Scientist: The target is a DUF1801 domain-containing protein from Persicobacter: MGSVHVDHWIAQRPAPQRQMFEELRYLIKSQSSDISEKISWSIPFFYFNGPLCYLKPDAEGGIAVSFMKGYLMDQTEFPLLEQQGRKQVRSILLQSVEEIASSNLEIYLQVAMSINAEK

The starting antibody Fv, numbered sequentially along each chain, is: VH: EVQLVESGGGLVQPGGSLRLSCAASGYSYKYSTTNWVRQAPGKGLEWVGWIFTFNGRATYAADFKRRFTFSLDTSKSTAYLQMNSLRAEDTAVYYCAKVPIPIRRDEQPSAVWGQGTLVTVSS VL: DIQLTQSPSSLSASVGDRVTITCSASQDVYNVLNWYQQKPGKAPKVLIYFADKLQSGVPSRFSGSGSGTDFTLTISSLQPEDFATYYCQQDAYYPYTFGQGTKVEIK

In silico complex, binder last:
């Protein structure tokens, strides 16, 4: 599923979350022209040399940015990552556009992309 | 403790080229950005861009991206700023600053700045 | 580009005075605004990050406030060593930009 399906999915989000999804989508895609997106398992997935991350709404109105190979990102060096009982996925929980701007998420994305490129 | 030393400044004619170095010593964070900031004599600070020291991704302010290039030599813990087609208005003290990735959500480790290196572009 | 405008451009004050410097952004930068101090011939030093967080090792007489487009740096009791130029700086959007600076002179 391509960018049109992601556009449609985001448009269906509640108004408070919609801006956050657009900001996160833009930030993720701006890391490389080789990043692709699609809806999978009813949420947006992003790919760079394989699965990179996905965006999941949480019950309290925030968004989890979930790194598919997050277990390879040392949490002592990446302290925003949370395991939440999962073996491989690590997530950054964001509650506002302000938190997106202050998270240094760009660096997390760049390290995750490097992990995908190295195998 | 990390220390940064800039070098490579000096006098150069318009149209010339110069390569600045930013050498890091002491313990450094594995994941950090090296920023370049310049200050013309008597003027304020201007951000030139940054390079992510882990993978070499660089971001430039628009005015510099055609003439300035960042690079790394990780074996020497050194970042470089290559400046080409220099103009009189590029005369400035050039600083490098190393900014680690935040340790906590509401906390940011101190940036480390070098003391700067003067570039003078004059006939 | 986001323009940051500081006020005043310069000021003179006595030791012990309360000093207030403002920074106005041309666009919303949320809380992603820092304050720097620069003494003559020296590199800038961060005082405040995320609008109101005091950097480790910075005296508590420095404080920051504001969000969105309007920000303030306050020195509650000016000391002789506070003679310097102060800059606000945003890193919410590229290119990162600085205010024009506020020079603080001690009477």
């Amino acid at each position: 599923m391509g960018s049109v399906h992601v556009d449609h999915w985001i448009a269906q989000r509640p108004a408070p979350q919609r801006q956050m999804f657009e900001e996160l989508r833009y930030l993720i895609k701006s890391q490389s022209s080789d990043i692709s997106e699609k809806i999978s398992w009813s949420i947006p997935f992003f790919y760079f040399n394989g699965p990179l991350c996905y965006l999941k709404p949480d019950a309290e109105g925030g968004i989890a940015v979930s790194f598919m190979k997050g277990y390879l990102m040392d949490q002592t060096e990446f302290p925003l990552l949370e395991q939440q009982g999962r073996k491989q996925v690590r997530s950054i929980l964001l509650q506002s556009v302000e938190e997106i701007a202050s998270s240094n998420l760009e660096i997390y994305l760049q390290v995750a992309m490097s992990i995908n490129a190295e195998k | 403790e990390v220390q940064l030393v800039e070098s490579g400044g000096g006098l150069v004619q318009p149209g010339g080229s110069l390569r600045l170095s930013c050498a890091a010593s002491g313990y450094s964070y594995k994941y950090s950005t090296t920023n370049w900031v310049r200050q013309a004599p008597g003027k304020g600070l201007e951000w030139v861009g940054w390079i992510f020291t882990f993978n070499g991704r660089a971001t430039y302010a628009a005015d510099f991206k055609r003439r300035f290039t960042f690079s790394l030599d990780t074996s020497k813990s050194t970042a470089y700023l290559q400046m080409n087609s220099l103009r009189a208005e590029d005369t400035a003290v050039y600083y490098c600053a190393k900014v680690p990735i935040p340790i906590r959500r509401d906390e940011q480790p101190s940036a480390v700045w070098g003391q700067g290196t003067l570039v003078t572009v004059s006939s | 580009d986001i323009q940051l405008t500081q006020s005043p451009s310069s000021l003179s004050a006595s030791v012990g005075d309360r000093v207030t410097i403002t920074c106005s952004a041309s666009q919303d930068v949320y809380n992603v605004l820092n304050w720097y101090q620069q003494k003559p011939g020296k590199a800038p030093k961060v005082l405040i990050y995320f609008a109101d967080k005091l950097q480790s090792g910075v005296p508590s007489r420095f404080s920051g406030s504001g969000s969105g487009t309007d920000f303030t740096l306050t020195i509650s009791s000016l000391q002789p060593e506070d003679f310097a130029t102060y800059y606000c700086q945003q890193d919410a959007y590229y290119p990162y930009t600085f205010g024009q600076g506020t020079k603080v002179e001690i009477k």

Colleague: All structures and binding outcomes here are computed, not measured.

Scientist: Would VH N55L + VH I103V + VL Y30Q likely compromise the hold on the target?

Colleague: Yes, the predicted hold loosens. Originally, VH Asn55 hydrogen-bonds to target Gln110 and Ser114, VH Ile103 grazes target Pro79, and VL Tyr30 rests on target Val97. The variant has no reliable pose, so the cause is unclear.

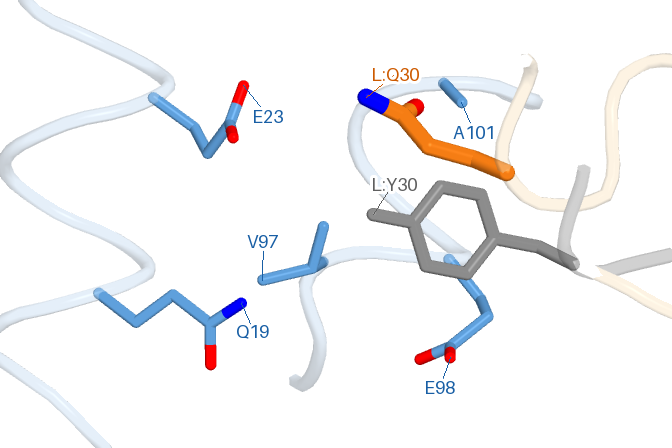
VL Y30Q, with the old side chain gray, the new one orange, and target residues including Gln19 and Val97 blue. These views use one predicted model apiece and draw its polar contacts as dashes; the text follows the consensus of the predictions, so the two can differ.

Scientist: Does VH Y31F weaken or strengthen the association?

Colleague: It is predicted to weaken it. Tyr31 lies against target Glu77, Phe78 and Val111. Phenylalanine lacks only the hydroxyl, suggesting that group matters, but the variant's placement is too uncertain to show how.

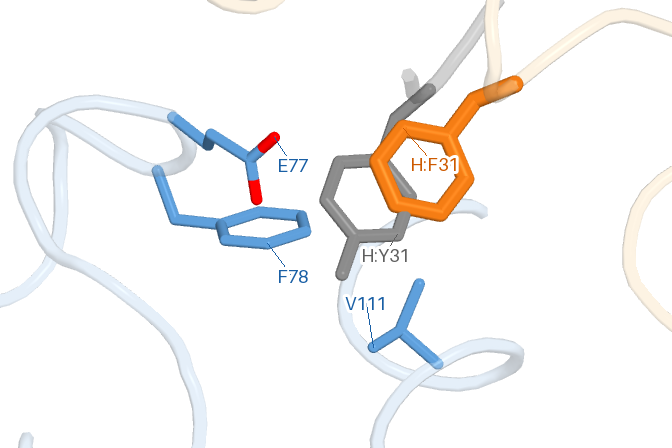
VH Y31F beside target Glu77, Phe78 and Val111.

Scientist: Any binding penalty from VH F52M?

Colleague: None; it's a predicted bonus, and this becomes the working design. Phe52 contacts target Ile107, Gln110 and Val111, whereas methionine meets Glu106 and Gln110. Its flexibility may let the loops settle differently: VH Arg104, VH Arg105 and VL Val32 gain contacts, although VH Asn55 loses its bond to target Ser114.

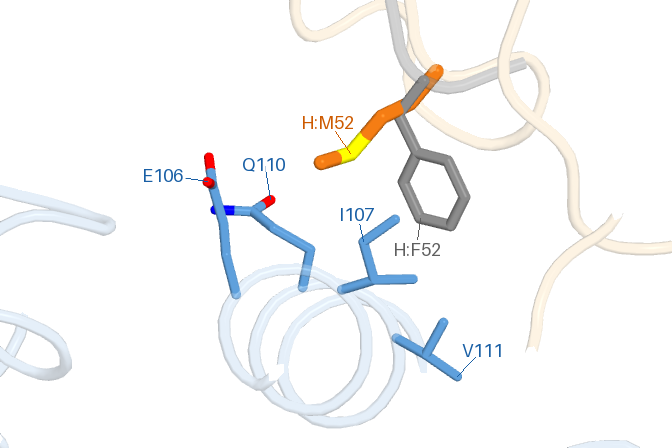
VH F52M with target Glu106, Ile107, Gln110 and Val111.

Scientist: What's the verdict on VH I101Y + VL A92Y + VL Y93R?

Colleague: Favorable: stronger predicted binding, so all three are kept. Neither VL position had a steady contact before. Now Tyr92 hydrogen-bonds to target Glu23, while Arg93 forms a salt bridge with that carboxylate and leans on target Tyr26. VL Tyr30 also gains a hydrogen bond to target Gln19. VH residue 101 trades packing on target Ile107 for a brush with Asn104. Engaging Glu23 plausibly helps, but no mutation is isolated.

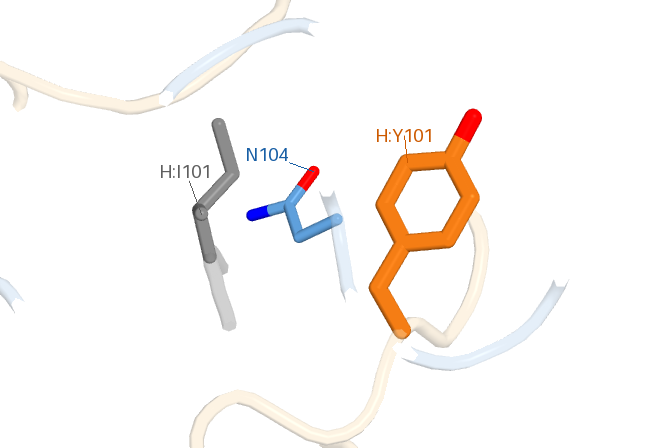
VH I101Y near target Asn104, with the old binder overlaid on the new pose.

Scientist: Does VL Y30R + VL Y92F + VL Y94F raise, lower or preserve binding?

Colleague: It lowers predicted binding. Arg30 still touches target Gln19 but loses the hydrogen bond, Phe92 only skims target Glu23, and Phe94 lets go of target Glu106. All three tyrosines made hydrogen bonds, whose combined loss may explain the decline.

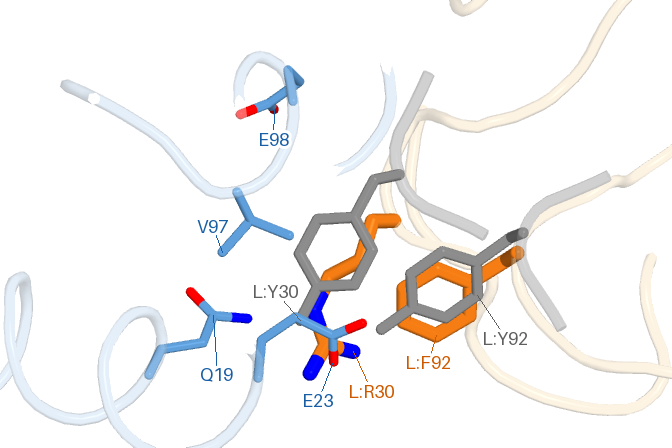
VL Y30R + VL Y92F with target Gln19, Glu23, Val97 and Glu98.

Scientist: Would VH R105I compromise the hold?

Colleague: Yes, that is the prediction. Arg105 packs against target Leu80, hydrogen-bonds to the Leu93 backbone and pairs with Glu99. Isoleucine contacts only target Pro79, and probably lacks the reach and polarity this site favors.

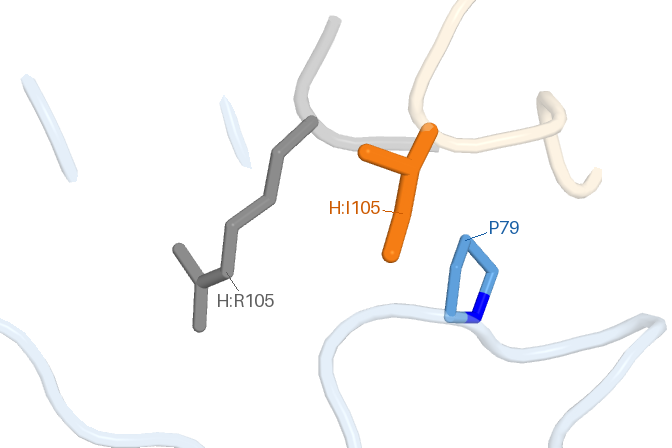
VH R105I near target Pro79, with the old binder overlaid on the new pose.

Scientist: Does VH Y31L + VH N55Y + VL Y94E weaken or strengthen the association?

Colleague: The modelled association weakens. Leu31 keeps target Glu77 and Phe78 but loses Ile107 and Val111. Tyr55 gives up the bond to target Gln110 and just grazes Ser114. Glu94 leaves target Glu106, perhaps through charge repulsion. Any of these could outweigh a new contact between VH Pro102 and target Glu77.

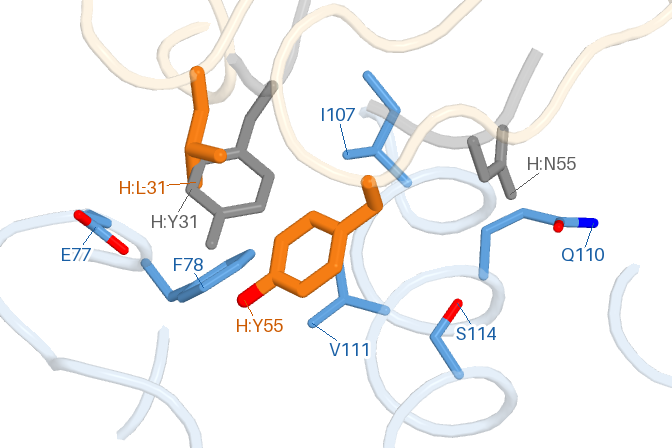
VH Y31L + VH N55Y with target Glu77, Phe78, Ile107, Gln110, Val111 and Ser114.

Scientist: Any penalty from VH P102D + VH I103T + VL R93A?

Colleague: Yes, a large predicted one. Beforehand, Pro102 brushes target Asn104, Ile103 sits on target Pro79, and Arg93 engages target Glu23 and Tyr26. Removing that salt bridge while making the VH loop more polar may be costly, but there is no dependable pose to confirm it.

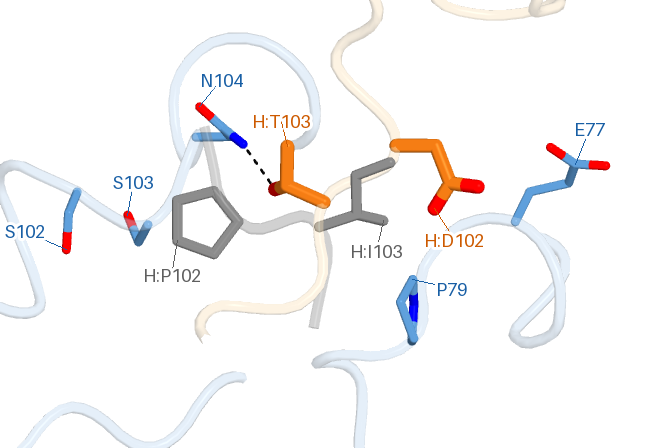
VH P102D + VH I103T near target Glu77, Pro79 and Asn104.

Scientist: Does VH W50R + VL N31Y + VL R93S raise, lower or preserve binding?

Colleague: Computed binding falls. Arg50 turns a marginal contact with target Glu106 into a salt bridge, and Tyr31 stays on target Glu98. However, Ser93 loses target Glu23 and Tyr26, and VL Tyr92 stops packing against Glu23. The new charge pair apparently cannot compensate.

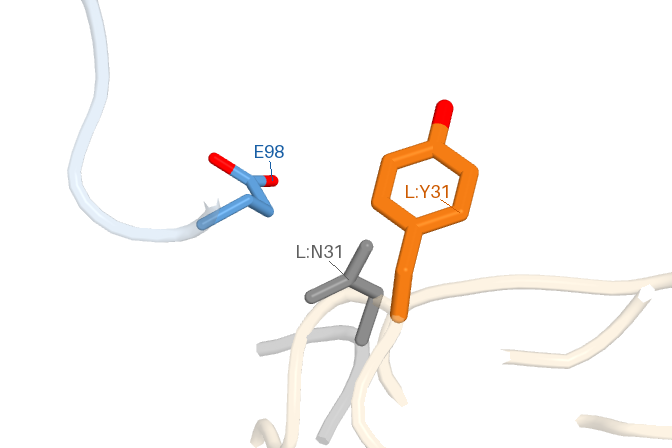
VL N31Y beside target Glu98.

Scientist: Would VH N55H loosen the hold?

Colleague: Yes, it is expected to. Histidine keeps the hydrogen bond to target Gln110 and adds packing on Gln110 and Ser114, so the contacts don't explain the loss.

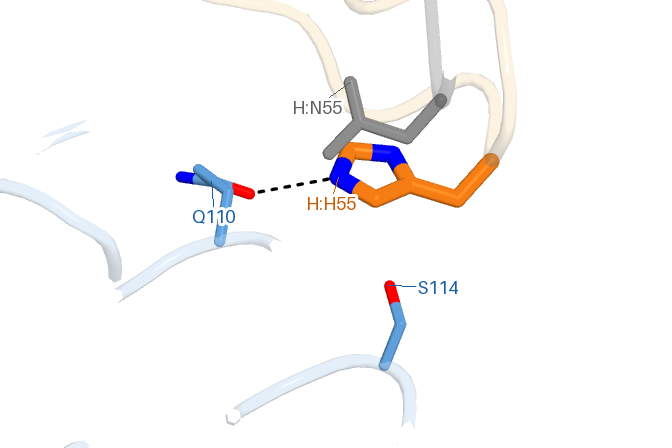
VH N55H with target Gln110 and Ser114.

Scientist: Does VL D91S weaken or strengthen the association?

Colleague: It strengthens the predicted association and joins the working design. Neither aspartate nor serine steadily touches the target, although VH Pro102 gains contact with target Glu77. Removing a negative charge may help against this acidic surface, but that is inference.

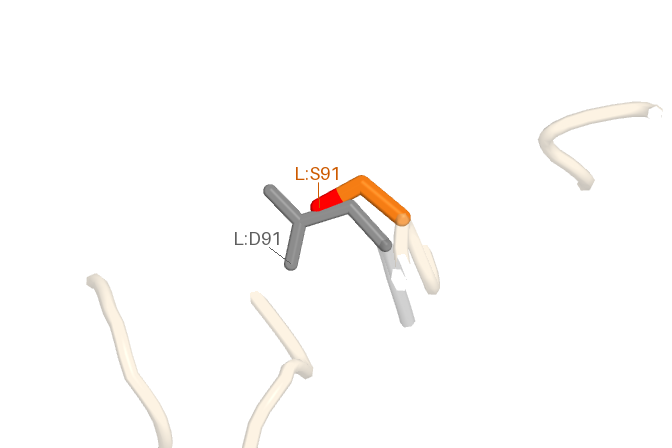
VL D91S, with no target residue close enough to draw.

Scientist: Any penalty from VL Y94K?

Colleague: None predicted, and no bonus either, so tyrosine stays. Lysine replaces a hydrogen bond and packing on target Glu106 with a salt bridge, while VH Pro102 loses target Glu77. It looks like an even trade.

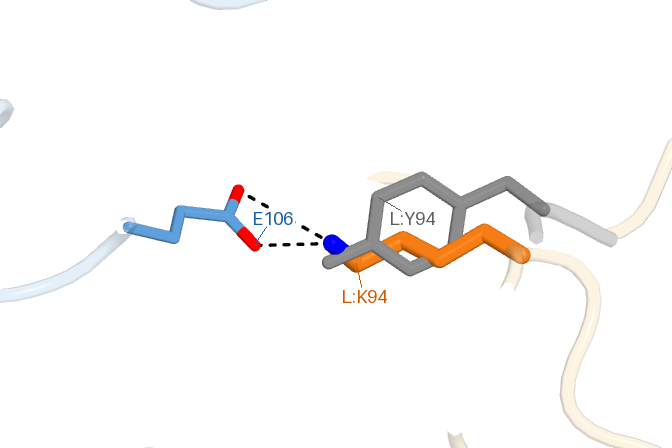
VL Y94K beside target Glu106.

Scientist: What's the verdict on VH P102N?

Colleague: Indifferent: no real predicted change, so proline stays. It nestles against target Glu77, Phe78, Pro79 and Tyr108, while asparagine only skims Glu77, Pro79 and Asn104. That packing may contribute less than its extent suggests.

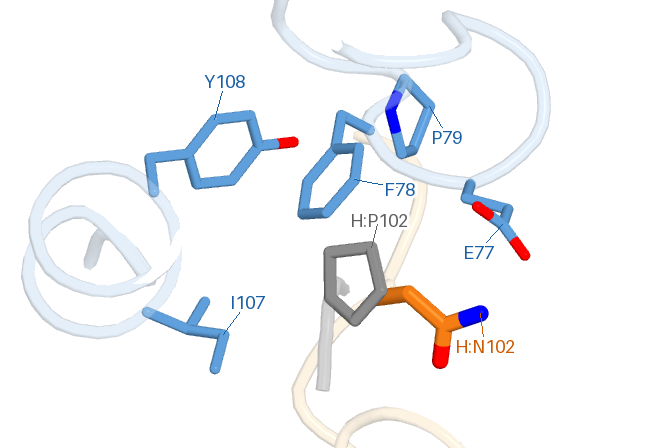
VH P102N with target Glu77, Phe78, Pro79 and Tyr108.

Scientist: Does VH I103L raise, lower or preserve binding?

Colleague: It preserves modelled binding and isn't adopted. Isoleucine lightly touches target Leu80, Asn104 and Tyr108. Leucine brings a backbone hydrogen bond with Tyr108, perhaps offset by VH Pro102 losing target Glu77.

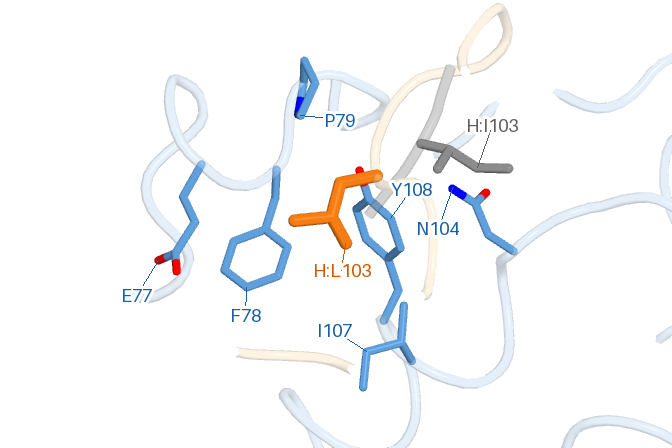
VH I103L near target Pro79, Asn104 and Tyr108.

Scientist: Would VH R57N + VH I103L + VH D106N compromise the hold?

Colleague: Yes, the predicted hold slackens. Asn57 hydrogen-bonds to target Gln110 but forfeits arginine's links to target Glu106 and the Ser30 backbone. VL Tyr94 also loses Glu106, although VH Tyr31 gains a bond to target Glu77. VH residue 103 remains marginal, and 106 has no steady contact either way. Since I103L alone is neutral, R57N is the likeliest cause, though it isn't isolated.

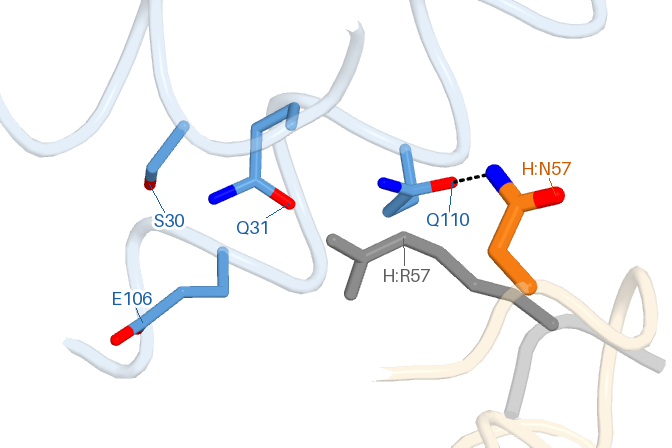
VH R57N with target Ser30, Gln31, Glu106 and Gln110.

Scientist: Does VH W50N + VL N31H + VL Y94N weaken or strengthen the association?

Colleague: Neither, by prediction, so the working design stands. Both new asparagines lose target Glu106, while His31 keeps target Glu98 and adds Ser102. VH Tyr101 and Pro102 also shed some packing. The lost contacts may be dispensable, or histidine may compensate.

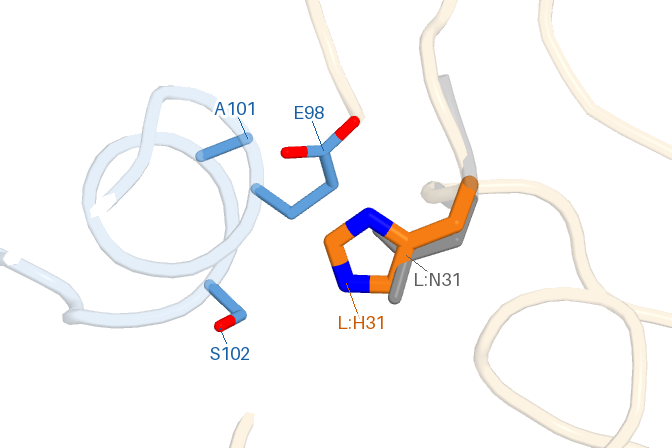
VL N31H with target Glu98, Ala101 and Ser102.

Scientist: Which design is best overall?

Colleague: The one carrying VH F52M + VH I101Y + VL D91S + VL A92Y + VL Y93R, predicted to bind far better than the start: VH: EVQLVESGGGLVQPGGSLRLSCAASGYSYKYSTTNWVRQAPGKGLEWVGWIMTFNGRATYAADFKRRFTFSLDTSKSTAYLQMNSLRAEDTAVYYCAKVPYPIRRDEQPSAVWGQGTLVTVSS VL: DIQLTQSPSSLSASVGDRVTITCSASQDVYNVLNWYQQKPGKAPKVLIYFADKLQSGVPSRFSGSGSGTDFTLTISSLQPEDFATYYCQQSYRYPYTFGQGTKVEIK

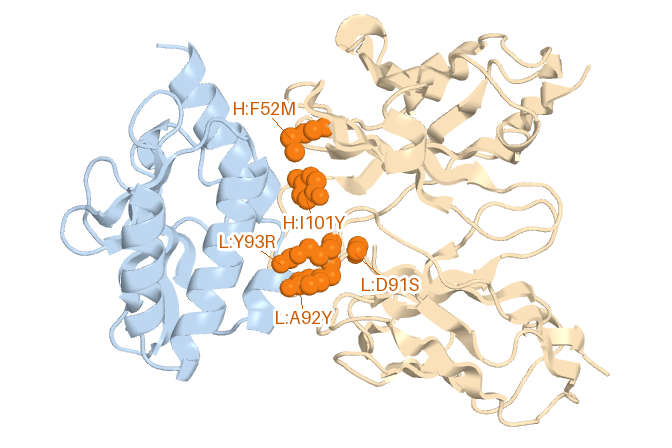
The final complex, with the target pale blue, the binder pale orange and the mutated side chains as orange spheres.

Scientist: What does this target want from a binder?

Colleague: The predictions favor hydrophobic packing around target Phe78, Ile107 and Val111, with tyrosine at VH 31 and flexible methionine at VH 52, accompanied by VH Phe54 and Tyr101. They also favor long, positive side chains facing the target's glutamates: VH Arg105 at Glu99 and, on evidence from combined mutations, VH Arg57 at Glu106 and VL Arg93 at Glu23. Hydrogen bonds complete the interface, from VH Asn55 to target Gln110, VL Tyr30 to target Gln19 and VL Tyr92 to target Glu23. At VL 91, neutral serine is preferred to aspartate.

VH 102, VH 103 and VL 94 tolerate some substitution. The predictions argue against removing those arginines, dropping the hydroxyl of VH Tyr31, or putting a bulkier residue at VH 55, even one that adds contacts.